# Editing a nanobody against a DUF6303 family protein

A tryptophan in a surface loop is the most distinctive residue of this site on the target, a DUF6303 family protein from Streptomyces. The site also takes in several strands and a second, acidic loop. The binder is a nanobody of 125 residues.

Target sequence, possibly one domain of the protein: MSRLEGPREFVAQLSVWEGCWRLYVVVLGSAERWPEFSFGRGLVVPSVQERSRALDRLGYVLADGARWEWSEDSEIPDDPGSPVLLIGSVRVCSRTEAAL

Starting binder sequence: QVQLVESGGGSVQAGGSLRLSCAASGSTLRRYNMGWFRQAPGKEREGVAALPYLGGSTYYANSVKGRFTVSLDNAKNTVYLQMNSLKPEDTALYYCAALLVGRPPPEGGSSFQYWGQGTQVTVSA

Backbone model:
């Protein structure tokens, strides 16, 4: 794994799509489909615990020292008149690599 | 929709440097997860370097760590790949790719939705 480097880190991103909060892990080196979890219908932000359980089901854990961060944007790119889009993100590691 | 155009490819001798550009139009790149991929003849496309939307570590393939650097210039709406200490095995067609943040990856196929046409890099021994 590492030559004095820690486990490979990824980012997980969380946003509302089609009425559901959707969580996916951005596997930046892969063109293949990224791991994804969809929460039930509803617009209430999943709790930190719910997000952690979803990541665990996808095979990921929070990277050491990582905290969820939130940013605002517009739902339609470059259209400030469109509704606000909230995007959550957090650094994660694969559970297999984190266990080493 | 975003359109991506790569440039900056060319021929260079081993040990040389090149800087690839991926200029975007139709949408700001700050809303995207961005990646650089390459494909050599007869080989599968592989990820080289990538830059997540806010708050994440960049990705580099092990074969390019310490030699390649990815960066974003929001003012020019352009992603760069600085390639130093080039080797013959870096010879490939290089692609810029993007996925809009706030949208889950498409079902089937590639997770990256938008792709440029590629720019050729050739490194001679």
């Amino acid at each position: 794994m590492s030559r004095l480097e820690g486990p490979r880190e990824f980012v997980a991103q969380l946003s509302v799509w089609e009425g559901c909060w959707r969580l996916y892990v951005v596997v930046l080196g892969s063109a293949e489909r990224w791991p994804e979890f969809s929460f039930g219908r509803g617009l209430v932000v999943p709790s930190v615990q719910e997000r952690s359980r979803a990541l665990d089901r996808l095979g990921y854990v929070l990277a050491d020292g990582a905290r969820w961060e939130w940013s605002e944007d517009s739902e339609i790119p470059d259209d400030p008149g469109s509704p606000v889009l909230l995007i959550g993100s957090v650094r994660v590691c694969s559970r297999t690599e984190a266990a080493l | 929709q975003v359109q991506l155009v790569e440039s900056g490819g060319g021929s260079v001798q081993a040990g040389g440097s090149l800087r690839l550009s991926c200029a975007a139009s139709g949408s700001t790149l700050r809303r995207y997860n961005m990646g650089w991929f390459r494909q050599a003849p007869g080989k599968e496309r592989e990820g080289v370097a990538a830059l997540p939307y806010l708050g994440g570590s960049t990705y580099y393939a092990n074969s390019v760590k310490g030699r390649f650097t990815v960066s974003l210039d929001n003012a020019k709406n352009t992603v760069y790949l600085q390639m130093n200490s080039l080797k013959p095995e870096d010879t490939a067609l290089y692609y810029c790719a993007a996925l809009l943040v706030g949208r889950p990856p498409p079902e089937g196929g590639s997770s990256f939705q938008y792709w440029g046409q590629g720019t050729q890099v050739t490194v001679s021994a």

Residues are numbered sequentially along each chain, without an antibody numbering scheme. All structures and outcomes here are computed predictions, and none has been checked by experiment.

At the start, the binder's first recognition loop, CDR1, meets target Asp73 and Asp78, CDR2 lies against target Leu28, and CDR3 covers target Trp17, Tyr24 and Trp34. Each candidate is made from, and compared with, the best design so far, called the parent.

## CDR3 and its neighbouring loops

If binder leucine 100 is changed to arginine, binding is predicted to go down. This CDR3 leucine rests against target Pro77, whereas arginine forms a salt bridge with target Asp73 and a hydrogen bond to the Ser74 backbone. Binder Arg30 loses its own bridge to that aspartate, and binder Thr28 lets go of target Asp78. The new charge may therefore compete with CDR1 for an acidic patch that is already served.

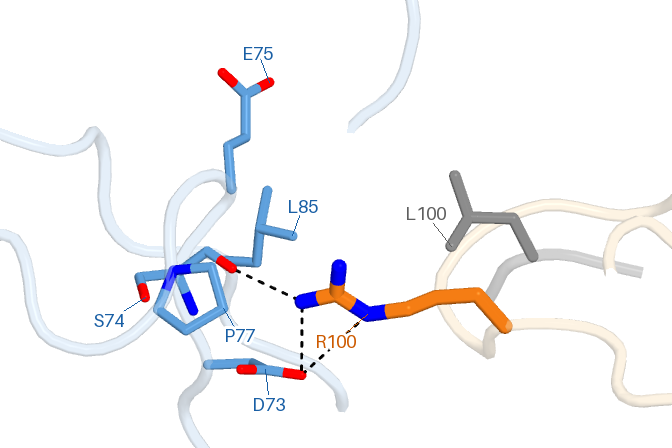
Leucine 100 to arginine, with the old side chain in gray, the new one in orange and target residues, including Asp73, Ser74 and Pro77, in blue. In every panel, a dashed line is a polar contact in that particular model; some don't hold up in repeat predictions, and the text doesn't count them.

Given serine 27 to glycine and proline 105 to glycine, the binder is expected to bind much as before. CDR1 loses the serine's hydrogen bond to target Asp78, and CDR3 loses the proline's packing against target Tyr24 and Trp34. The contacts do not explain why this costs so little. The parent is retained.

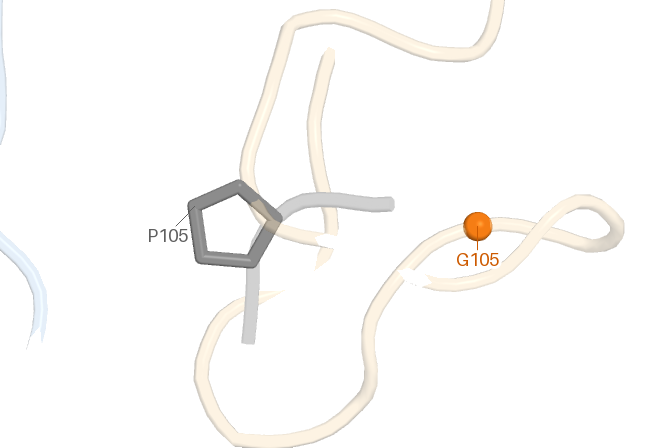
Proline 105 to glycine, with the old binder laid onto the new pose and no target residue near enough to draw.

Compared with the parent, the candidate carrying serine 111 to phenylalanine shows essentially no change in predicted affinity. This CDR3 position exchanges hydrogen bonds to the backbone of target Ala31 and Glu32 for wider packing across target Tyr24, Arg33, Trp34 and Glu36. Gain and loss plausibly cancel, and the edit is not kept.

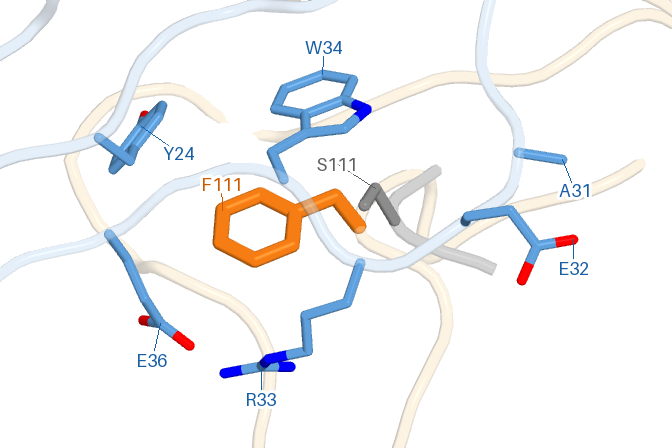
Serine 111 to phenylalanine, with target Tyr24, Ala31 to Trp34, and Glu36.

Applied together, tyrosine 59 to valine and glycine 102 to valine are predicted to be highly detrimental to binding. In the parent, the CDR2 tyrosine lies on target Arg8, Leu28 and Gly29, while the CDR3 glycine grazes the target strands around Ser15 and Leu85. The candidate has no reliably modelled placement, so its contacts cannot be read. Lost aromatic packing and crowding at the glycine are both possible causes.

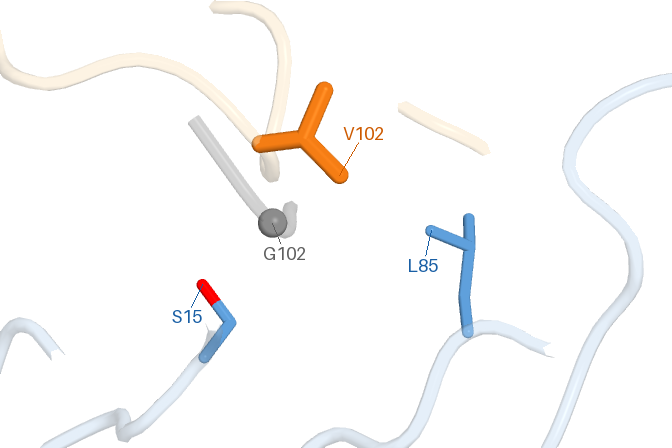
Glycine 102 to valine, with target Ser15 and Leu85.

## Around the target loop from Leu28 to Trp34

If binder phenylalanine 112 is changed to tyrosine, computed binding goes up. The CDR3 ring still sits against target Trp34, and the added hydroxyl hydrogen-bonds to the backbone of target Gly29. Tying together two parts of one target loop appears to outweigh losses elsewhere, including the bond from binder Asn33 to target Gln13. This candidate becomes the parent.

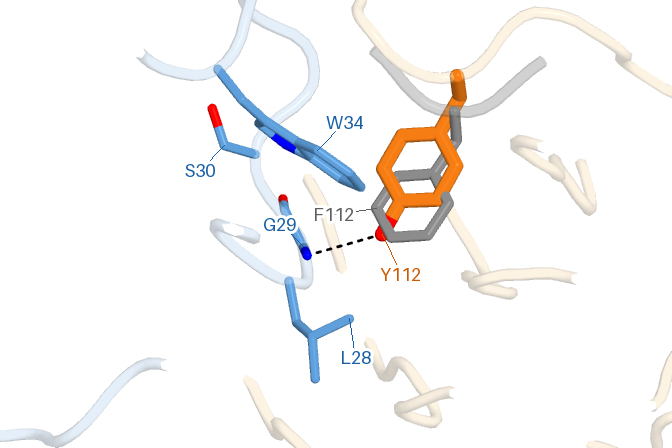
Phenylalanine 112 to tyrosine, with target Leu28, Gly29, Ser30 and Trp34.

Given methionine 34 to leucine, the binder is expected to bind no differently. This CDR1 methionine has no stable contact with the target, and leucine only brushes target Leu28. A conservative hydrophobic exchange so little involved in the interface probably has little to alter, and it is not carried forward.

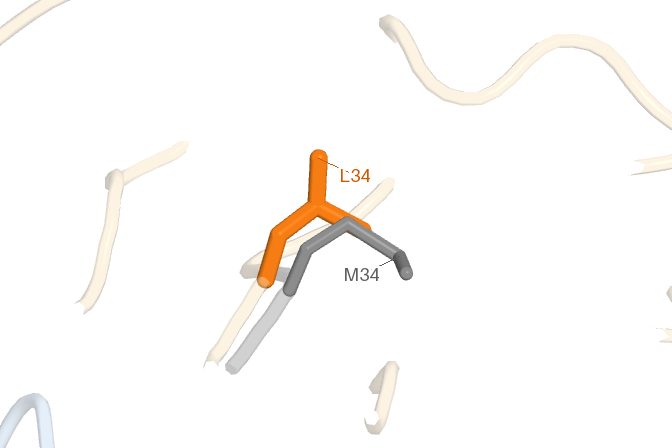
Binder methionine 34 to leucine, with no target residue close enough to show.

Relative to the parent, the candidate carrying glycine 102 to tyrosine and tyrosine 112 to aspartate shows a large loss of predicted affinity. The binder shifts: position 102 leaves target Ser15 for Ala31, Glu32 and Trp34, while position 112 leaves target Gly29 and Trp34 for Trp17. Binder Arg31 also loses its salt bridge to target Asp73. Either CDR3 edit could drive this rearrangement.

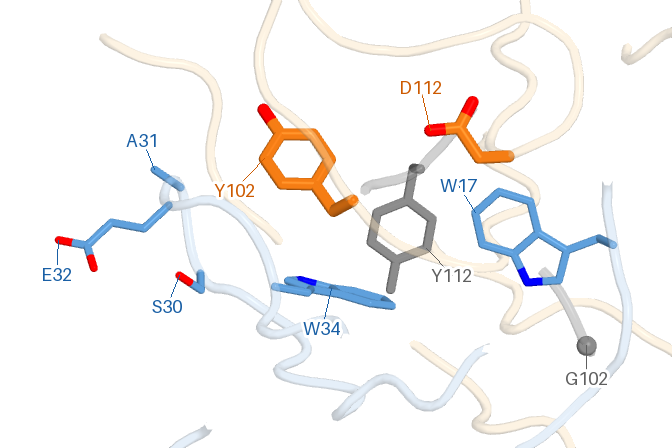
Glycine 102 to tyrosine and tyrosine 112 to aspartate, with the old binder laid onto the new pose near target Trp17, Ala31, Glu32 and Trp34.

Serine 110 to lysine is predicted to be neutral for binding. Both CDR3 side chains touch target Ala31, but lysine replaces a hydrogen bond to that residue's backbone with a salt bridge to target Glu32. Salt bridges exposed to water often add little, which may explain the even trade. The parent stands.

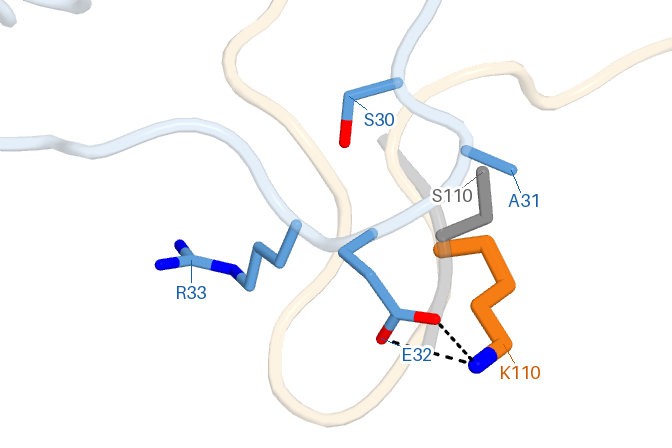
Serine 110 to lysine, with target Ser30, Ala31, Glu32 and Arg33.

If binder tyrosine 112 is changed to serine, modelled binding drops sharply. Contact with target Gly29 and Trp34 disappears at this position, the binder moves, and its framework residue Phe37 parts from target Ala31. A hydroxyl alone seems insufficient without the ring that supplies reach and packing surface.

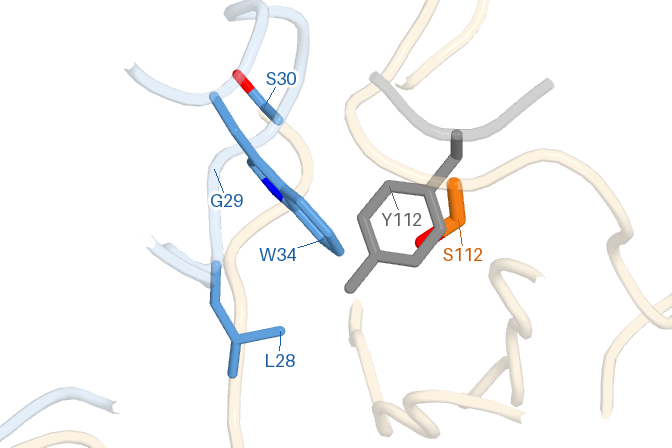
Tyrosine 112 to serine, with target Leu28, Gly29, Ser30 and Trp34.

## CDR3 beside target Arg22, Tyr24 and Glu36

Given proline 106 to serine and glutamine 113 to asparagine, the binder is expected to bind better. The proline makes a backbone hydrogen bond to target Arg33, whereas serine bonds to target Arg22 and Glu36, charged partners suited to a hydroxyl that can both accept and donate. Binder position 113 has no lasting contact in either form. The contacts point toward the serine, but neither CDR3 edit is tested alone. Both enter the parent.

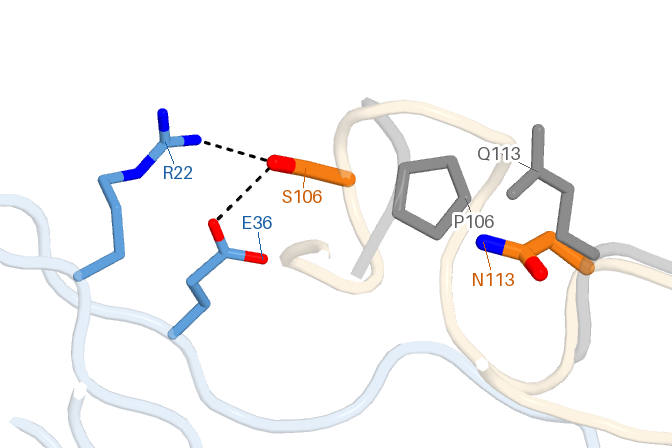
Proline 106 to serine and glutamine 113 to asparagine, with target Arg22 and Glu36.

Against this parent, the candidate carrying serine 110 to aspartate and tyrosine 112 to methionine shows a steep loss of computed affinity. In the parent, the serine now contacts target Arg33 and the Trp34 backbone, while the tyrosine bonds to the target Leu28 backbone and lies against Leu28 and Trp34. The replacements merely graze the target. Loosening CDR3 from this loop probably explains the loss, though each edit's share is unknown.

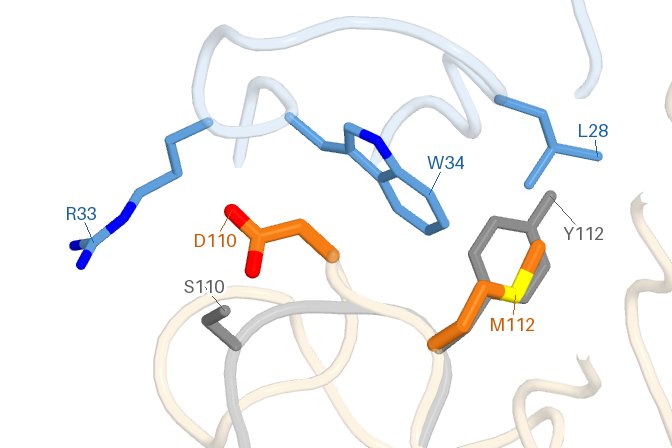
Serine 110 to aspartate and tyrosine 112 to methionine, with the old binder laid onto the new pose near target Leu28, Arg33 and Trp34.

Applied together, serine 106 to proline and tyrosine 112 to phenylalanine are predicted to be strongly detrimental to binding. These reversions remove the hydrogen bonds to target Arg22, Glu36 and Leu28, although phenylalanine still meets target Trp34. Binder Asn113 remains and apparently cannot sustain the earlier gains alone.

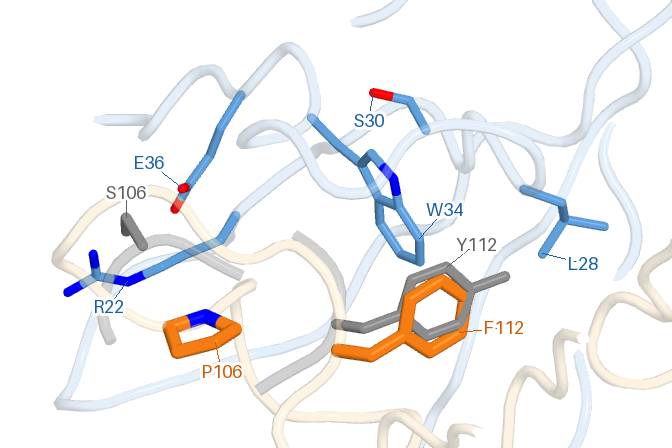
Serine 106 to proline and tyrosine 112 to phenylalanine, with target Arg22, Leu28, Trp34 and Glu36.

If binder leucine 99 is changed to phenylalanine, binding is predicted to rise. The CDR3 leucine touches only target Trp34, while phenylalanine reaches target Tyr24 as well. The larger, flat side chain probably fits this aromatic surface more fully. Binder Ser27 and Thr28 also regain hydrogen bonds to target Asp78, and the candidate becomes the parent.

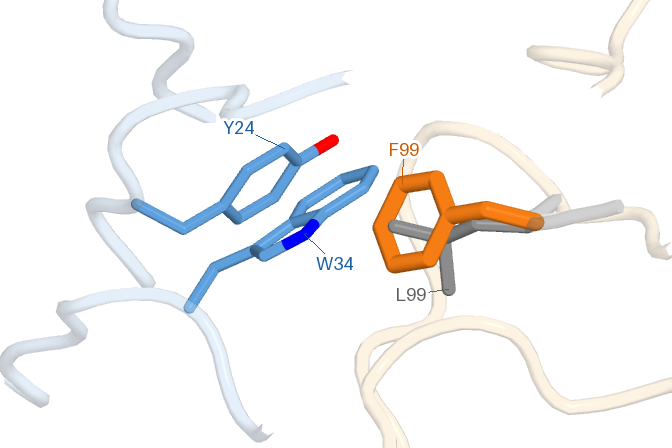
Leucine 99 to phenylalanine, with target Tyr24 and Trp34.

## The surfaces around target Leu28 and Pro77

Given alanine 50 to tyrosine, the binder is expected to bind far worse. The CDR2 alanine fits against target Leu28, and tyrosine extends to target Val26 too. However, binder Phe37 and Tyr59 both lose target Gly29, suggesting that the bulky ring props the loop away from its other partners.

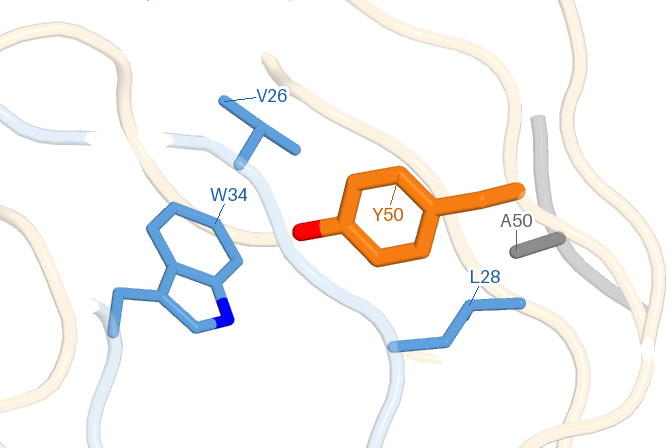
Alanine 50 to tyrosine, with target Val26, Leu28 and Trp34.

Compared with the parent, the candidate carrying leucine 100 to glutamine shows lower predicted affinity. Packing against target Pro77 gives way to glancing contact with Glu75 and Pro77, and CDR1 loses hydrogen bonds to target Asp78. Together with the arginine result, this suggests that the proline ring is better matched by a nonpolar partner.

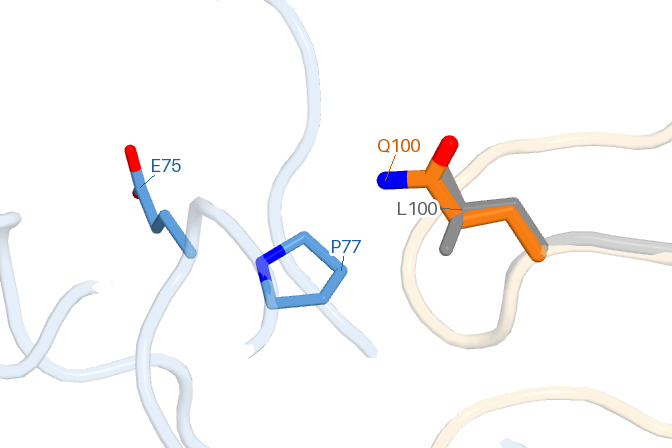
Leucine 100 to glutamine, with target Glu75 and Pro77.

Applied alone, tyrosine 112 to methionine is predicted to be detrimental to binding. Methionine keeps none of the tyrosine's steady contacts with target Leu28 and Trp34, and the binder changes position. A flexible hydrophobic chain seems unable to replace a rigid ring with a hydrogen-bonding tip.

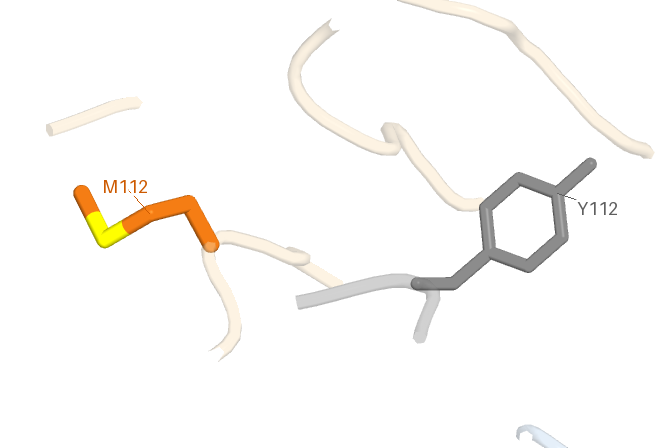
Tyrosine 112 to methionine, with the old binder laid onto the new pose and no target residue within drawing range.

If binder tyrosine 59 is changed to asparagine, modelled binding goes down. This CDR2 position leaves target Leu28 and Gly29 to touch target Arg8 and Phe10 and bond to the Glu9 backbone. Binder Asn33, Ala50 and Pro52 all lose target Leu28, so the tyrosine may help hold that leucine among its binder partners.

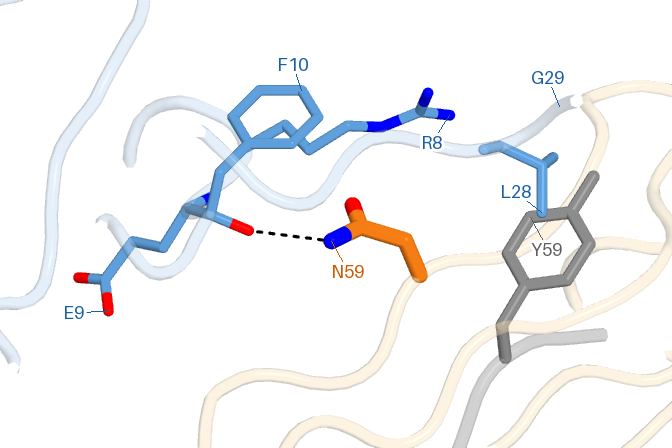
Tyrosine 59 to asparagine, with target Arg8, Glu9, Phe10, Leu28 and Gly29.

Given tyrosine 112 to asparagine, the binder is expected to bind much more weakly. Asparagine holds neither target Leu28 nor Trp34, the binder shifts, and its Phe37 loses target Ser30. Like serine, this polar side chain is probably too short to span the loop.

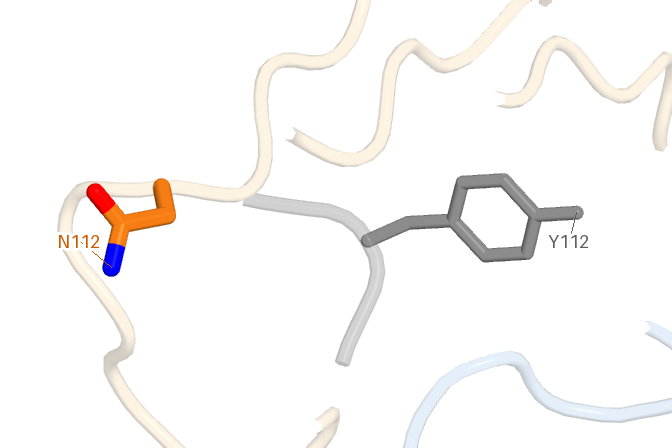
Tyrosine 112 to asparagine, with the old binder laid onto the new pose and no target residue near enough to show.

Relative to the parent, the candidate carrying tyrosine 59 to isoleucine shows a loss of computed affinity. Isoleucine keeps target Leu28 and adds Phe10 and Val26, but gives up Gly29. The binder settles differently, and its Asn33 and Ala50 separate from target Leu28. As with asparagine, new local contacts apparently fail to repay the disturbed packing around that leucine.

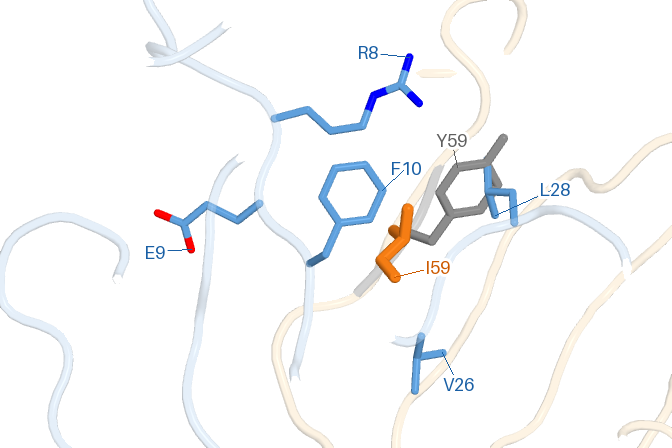
Tyrosine 59 to isoleucine, with the old binder laid onto the new pose near target Arg8, Glu9, Phe10, Val26 and Leu28.

## The whole interface

The best design carries leucine 99 to phenylalanine, proline 106 to serine, phenylalanine 112 to tyrosine and glutamine 113 to asparagine, all in CDR3. It is predicted to bind far better than the starting design, and its interface is modelled with confidence.

Final binder sequence: QVQLVESGGGSVQAGGSLRLSCAASGSTLRRYNMGWFRQAPGKEREGVAALPYLGGSTYYANSVKGRFTVSLDNAKNTVYLQMNSLKPEDTALYYCAAFLVGRPPSEGGSSYNYWGQGTQVTVSA

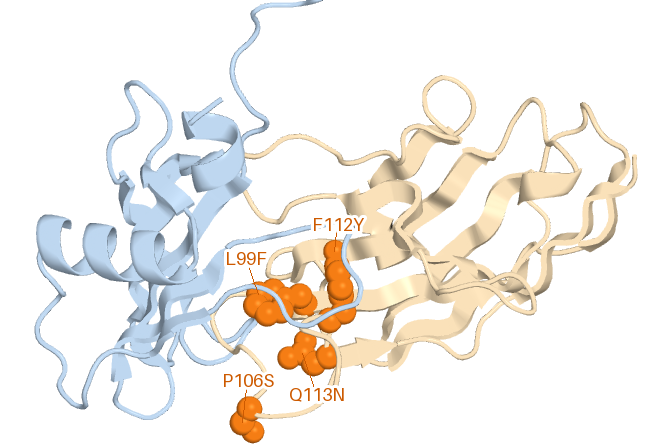
The final complex, with the target in pale blue, the binder in pale orange and side chains that differ from the start as orange spheres.

The predictions favor a binder that grips the target loop from Leu28 to Trp34 with aromatic side chains. The clearest preference is for tyrosine at binder position 112, where the ring meets target Trp34 and the hydroxyl reaches the loop backbone. They also favor phenylalanine at binder position 99 against target Tyr24 and Trp34, and tyrosine at 59 with a small residue at 50 around target Leu28. Across the site, they favor binder Leu100 against target Pro77, leaving target Asp73 and Asp78 largely to the arginines and hydroxyl groups of CDR1. Support for binder Ser106 is weaker, since it is only edited alongside other positions and has no steady contact in the final complex.

The predictions disfavor non-aromatic replacements at binder positions 59 and 112, a bulky ring at 50, and polar or charged residues at 100. Binder Gly102 is prudently kept, although both of its replacements come with a second edit. Across these models, an added contact tends to bring little when it displaces one the binder already makes.